Redesigning a Minibinder Against a Ryanodine Receptor Ryr Domain-Containing Protein

The target is the Ryanodine receptor Ryr domain-containing protein from Alphaproteobacteria, and the chain modelled here may be a single domain of it.

Target: MVQDSEAEILVIARVMHEAVRAFQAAHNQEAIPHWKKAPNWMKKASVEGARFRIENPDASESAQHDQWMQEKKDNGWVYGPIKDQKAKTHPLLIPYKELPLIERQKDALVAGIITALTKAL

Starting binder: SEEEEFEAAFRALEREFRRAMFELLGDPRKAEKMRRSPRFREGMREVRAALREELPKLRRLRRR

Modelled complex:
Amino acid sequence: MVQDSEAEILVIARVMHEAVRAFQAAHNQEAIPHWKKAPNWMKKASVEGARFRIENPDASESAQHDQWMQEKKDNGWVYGPIKDQKAKTHPLLIPYKELPLIERQKDALVAGIITALTKAL
Amino acid sequence: SEEEEFEAAFRALEREFRRAMFELLGDPRKAEKMRRSPRFREGMREVRAALREELPKLRRLRRR
Repeated sequence: MVQDSEAEILVIARVMHEAVRAFQAAHNQEAIPHWKKAPNWMKKASVEGARFRIENPDASESAQHDQWMQEKKDNGWVYGPIKDQKAKTHPLLIPYKELPLIERQKDALVAGIITALTKAL
Repeated sequence: SEEEEFEAAFRALEREFRRAMFELLGDPRKAEKMRRSPRFREGMREVRAALREELPKLRRLRRR
């Protein structure tokens, strides 16, 4: 059952998801699908990202990336120059400071949007 | 009003996009050009639509 706080996280996650898609499209990256067409695992990822920021408003700039990396490593993922679901490799499994600027700015955008939505409400 | 709250929320989202683009591109003219691009404007229309659909739900959850 979704509690009030879970419903709020879901609402914010959808808006955040569409914002990430717009960012990716604007920078000629491969954009994630529309929320309505996104697979459940992708919707869950958006929800968990929003939850993390809502529950950890004082978290460091790198905290979301660090947490994502740990979850990937816990599930057997390692660094590889090409993302490969079968091999469980991902090119962003590197320290936050080494992330390309575009990835750091995407993380910063997500954090800013979640903060703006919680303040507007 | 509900419309004023929506517009404030959407303008806040626009500010975050503008900041991210400026920081990424490092050139205000390039950032403005991207902000005006059809691809970004289409994306922002979809963000606006999502916010318009979802914000009333969040408001109702927080009432009383």

Everything said here about structure or binding comes out of a prediction model; none of it has been measured at the bench.

The first candidate makes one swap in the binder's third helix, E to R at position 54. It ranks worse than the starting design, which stays the incumbent. In the incumbent, binder E54 lies against V11, R14 and V15 of the target and forms a salt bridge with R14. The model finds no clear placement for R54. A likely reason is charge: the swap puts a positive side chain where the target already presents one.

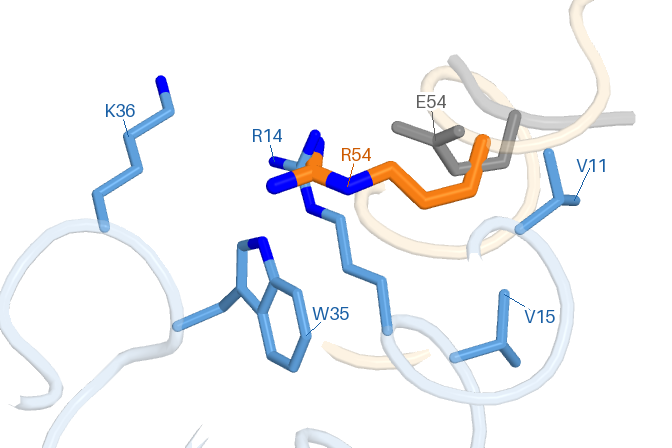
E to R at position 54, with the old side chain in gray, the new one in orange and target residues V11, R14, V15, W35 and K36 in blue. Throughout, dashed lines are the polar contacts of just the one model drawn; the text counts only contacts that most of the models share.

Next, on the first helix, comes E to N at position 16. Computed binding goes down, and the incumbent holds. E16 rests against G112 of the target, while N16 has no position the model trusts. Asparagine is shorter and uncharged, so it may simply reach G112 less well.

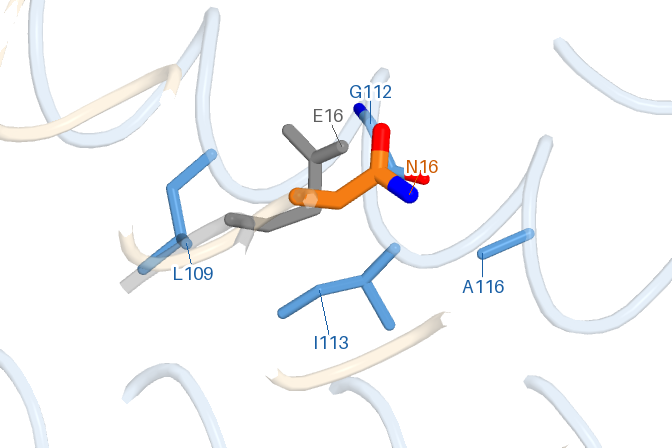
E to N at position 16, drawn with target residues L109, G112, I113 and A116.

The third candidate goes back to helix 3 with L to M at position 58. This one also ranks worse and is dropped. L58 sits against E8, V11 and L121 of the target, and the model cannot place M58 with confidence. Both side chains are nonpolar, so polarity is not the issue; methionine's greater flexibility may make the contact harder to hold, though the contacts alone do not settle it.

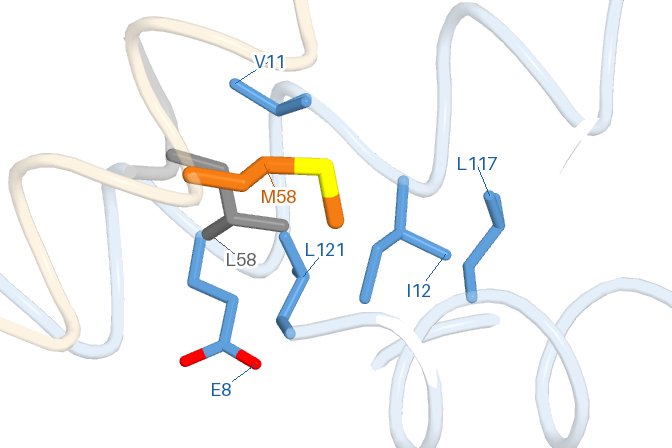
L to M at position 58, drawn with target residues E8, V11, I12, L117 and L121.

Now a small residue on helix 1: A to V at position 9. Computed binding goes up by a large margin, and this candidate becomes the incumbent. A9 only grazes A120 of the target, whereas V9 makes a proper contact with it. The larger nonpolar side chain probably covers more of that nonpolar spot.

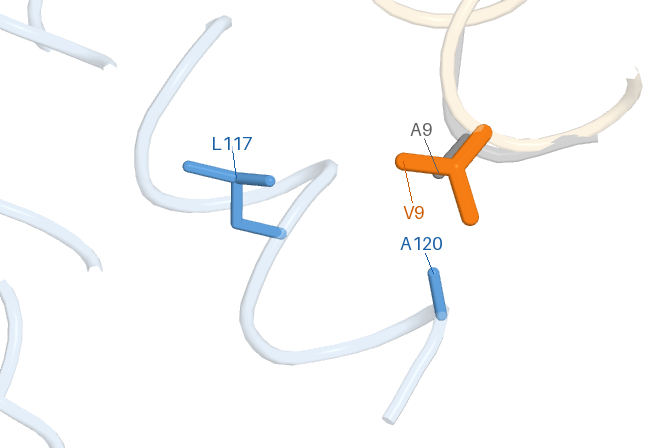
A to V at position 9, drawn with target residues L117 and A120.

With V9 in place, the next candidate makes two swaps side by side on helix 3, E to G at position 53 and E to A at position 54. It ranks far worse, and the incumbent stays. There, E53 forms salt bridges with R14 and K36 of the target, while E54 pairs with R14 and lies along V11 and V15. Neither replacement is placed with confidence. The pair removes two negative charges facing a positive patch, which plausibly accounts for the drop, but the two losses cannot be separated.

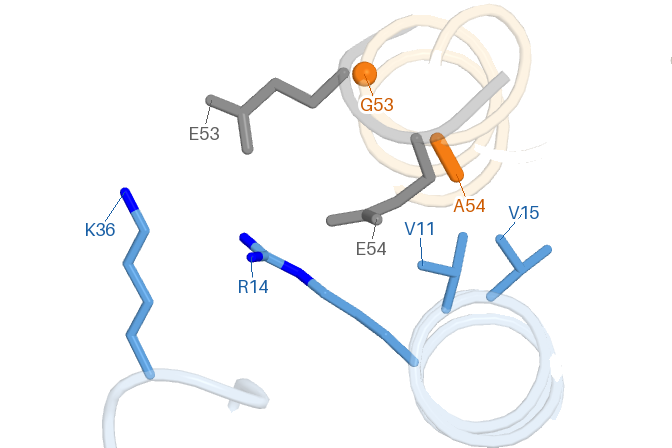
E to A at position 54 and E to G at position 53, drawn with target residues V11, R14, V15 and K36.

The following candidate combines E to D at position 16, on helix 1, with M to F at position 44, on helix 3. Computed binding falls steeply, so neither swap is kept. E16 touches G112 of the target and M44 only skims A22; both new side chains lack a reliable pose. Aspartate keeps the charge but is shorter, which may cost reach, as with asparagine earlier. How much of the fall belongs to F44 is unknown.

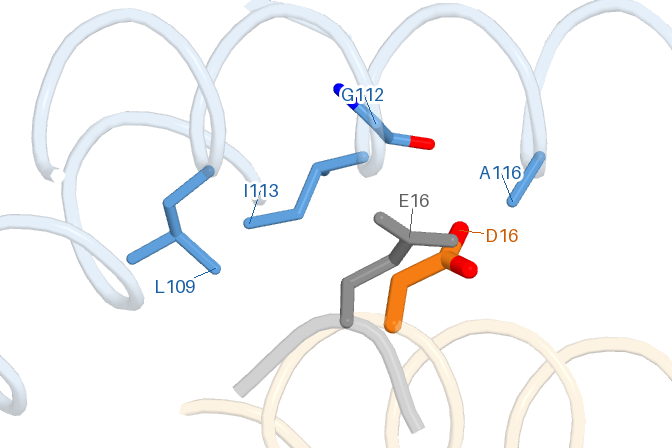
E to D at position 16, drawn with target residues L109, G112, I113 and A116.

A single swap follows in the middle of helix 1: F to Y at position 17. It ranks far worse, and the incumbent is unchanged. F17 is in contact with A19, A22, F23, L109 and I113 of the target, a thoroughly nonpolar set. Y17 keeps only L109. The added hydroxyl is polar, and it probably sits poorly among such neighbours.

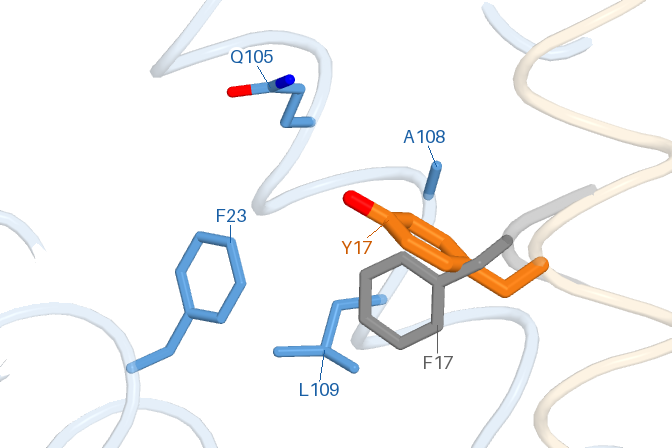
F to Y at position 17, drawn with target residues F23, Q105, A108 and L109.

The next candidate changes both ends of the helix 3 contact surface, with R to Y at position 39 and K to H at position 57. Computed binding drops a long way, and the incumbent survives. R39 lies on A25 of the target and hydrogen-bonds to N28; K57 touches V11 but sits near R14, which carries the same charge. Neither new side chain settles into a dependable position. Tyrosine lacks arginine's charge and may not replace its polar contact, yet the share due to each swap stays open.

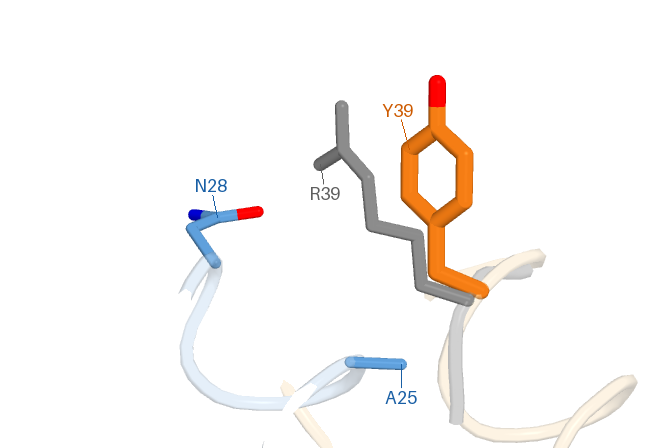
R to Y at position 39, drawn with target residues A25 and N28.

Position 39 then gets a swap of its own, R to S. This candidate ranks worse, and R39 stays. S39 still touches A25 of the target, but the hydrogen bond to N28 is gone. Serine is much smaller than arginine, so it may be too short to reach that partner.

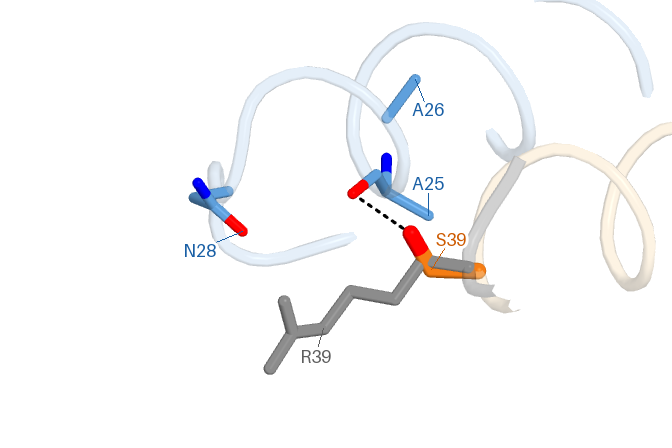
R to S at position 39, drawn with target residues A25, A26 and N28.

At the tail of the binder, one candidate pairs R to L at position 62, the end of helix 3, with R to H at position 63, in the loop beyond. It ranks far worse and is set aside. R62 forms a salt bridge with E8 of the target and also lies on L121, while R63 has no steady partner. L62 and H63 are both left without a clear pose. Leucine cannot pair with E8's charge, which is a reasonable explanation, although H63 changes at the same time.

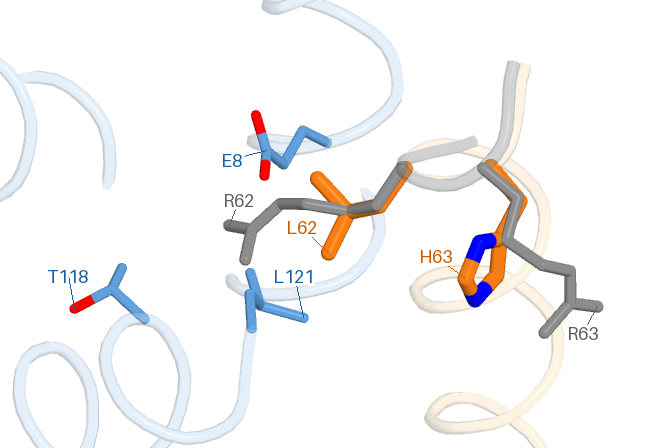
R to L at position 62 and R to H at position 63, drawn with target residues E8, T118 and L121.

Two small residues come next: A to L at position 20 on helix 1, and G to Y at position 43 on helix 3. Computed binding goes down sharply, and the incumbent keeps both small residues. A20 makes only light contact with F23, Q105 and L109 of the target, and G43 only light contact with A22. The model places neither larger side chain with confidence. There may be too little room for the added bulk, at one position or both.

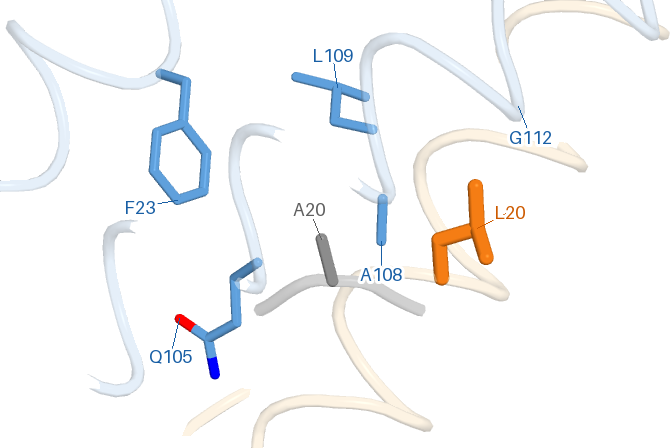
A to L at position 20, drawn with target residues F23, Q105, A108, L109 and G112.

Another candidate joins F to W at position 17 with R to G at position 62. It ranks far worse, leaving the incumbent in place. Both F17's contacts with A19, A22, F23, L109 and I113 of the target and R62's salt bridge with E8 lose their confident placement. Tryptophan may be too big for F17's site, and glycine has no side chain to offer E8; the result does not divide the blame.

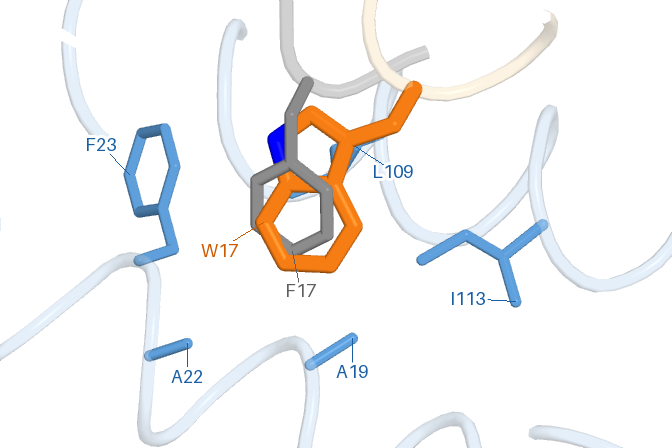
F to W at position 17, drawn with target residues A19, A22, F23, L109 and I113.

The next pair is A to I at position 12 on helix 1 and M to E at position 34 on the short second helix. This candidate ranks better and becomes the incumbent. The contacts do not readily explain why. I12 only brushes A116 of the target, just as A12 did, and E34 merely grazes A26 where M34 had lain against both A26 and H27. Elsewhere, binder E5 gains contact with L121, while R62 no longer lies on E8. The gain belongs to the pair.

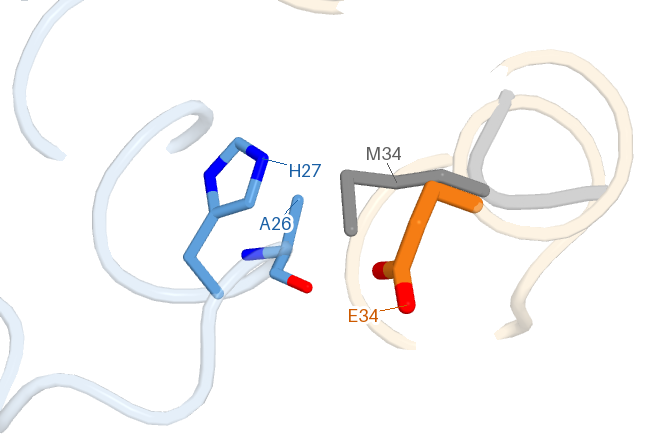
M to E at position 34, drawn with target residues A26 and H27.

On that new background, a candidate brings together A to V at position 50 and R to L at position 62, both on helix 3. Computed binding falls heavily, and the incumbent stands. Here A50 touches R14 of the target, while R62 forms a salt bridge with E8, lies on T118 and hydrogen-bonds to the backbone of L117, T118 and A120. Neither V50 nor L62 has a trustworthy pose. Leucine's side chain can make none of those polar contacts, though V50's part is not isolated.

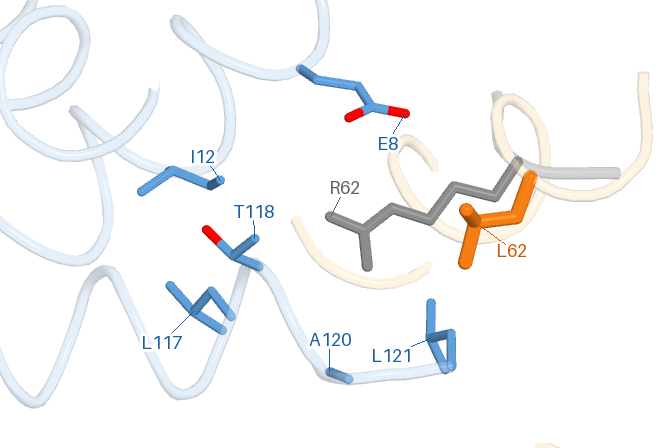
R to L at position 62, drawn with target residues E8, I12, L117, T118, A120 and L121.

Helix 1 then takes two swaps, L to D at position 13 and M to L at position 21. The candidate ranks far worse and is not carried forward. L13 sits on I113 of the target and M21 on H27; both replacements lack a clear position. A negative charge against isoleucine is a poor match and could well be the larger problem, but the pair does not prove it.

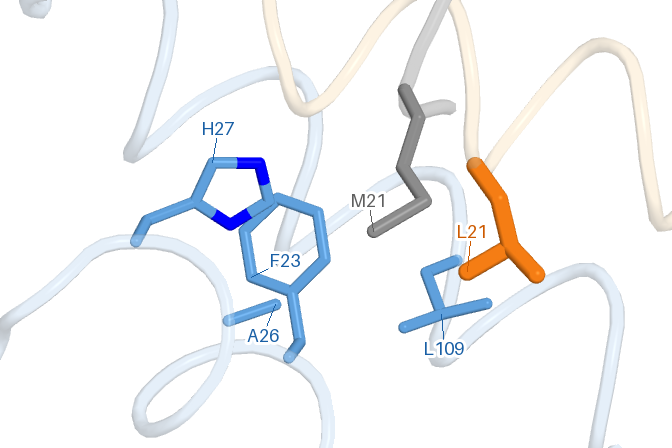
M to L at position 21, drawn with target residues F23, A26, H27 and L109.

One more candidate returns to helix 2 with E to R at position 34, alongside R to H at position 63 in the tail loop. Computed binding goes up, and it takes over as the incumbent. R34 lies on A26 and H27 of the target and hydrogen-bonds to H27, where E34 barely met A26. H63, like R63, has no steady partner. Nearby, binder R64 gains contact with L121 and a hydrogen bond to its backbone, while A50 loses R14. Arginine's length and polar end may suit the spot beside H27, but the credit is shared.

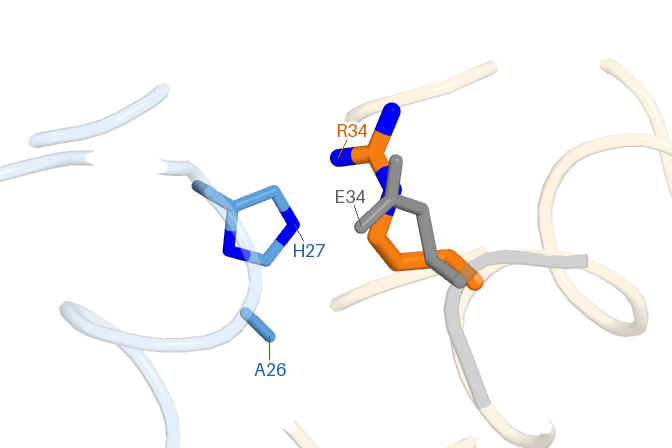
E to R at position 34, drawn with target residues A26 and H27.

That last incumbent is the best design overall, and it ranks far better than the start in the prediction. It carries V9, I12, R34 and H63.

Final binder: SEEEEFEAVFRILEREFRRAMFELLGDPRKAEKRRRSPRFREGMREVRAALREELPKLRRLRHR

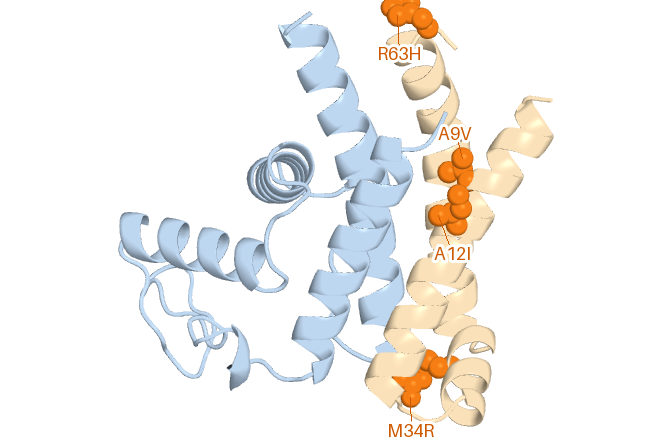
The whole final complex, with the target in pale blue, the binder in pale orange and the side chains that differ from the start as orange spheres.

So what does this target want from a binder, as far as the predictions go? They favor a nonpolar centre on helix 1. Position 17 wants phenylalanine against A19, A22, F23 and L109: tyrosine alone loses badly, and tryptophan fails in a pair. Position 9 gains from valine beside A120, and position 58 prefers leucine to methionine. L13 also looks worth keeping nonpolar against I113, though aspartate was tried there only with a second swap.

Charge matters along helix 3. Glutamates at 53 and 54 face R14 and K36, and a positive residue at 54 is best avoided. At position 62, arginine meets E8 and the nearby backbone; every candidate that removes it ranks far worse, always with another swap present. R39 is favored over serine, but its hydrogen bond to N28 is absent from the final model, so that contact may not be the whole story.

Size needs care too. Glutamate at 16 outranks asparagine and, in a pair, aspartate. Adding bulk at 20 and 43 together is unpromising. Position 34 is more open: arginine beside H27 is in the best design, yet both steps there came with a partner swap, so its own contribution remains unproven.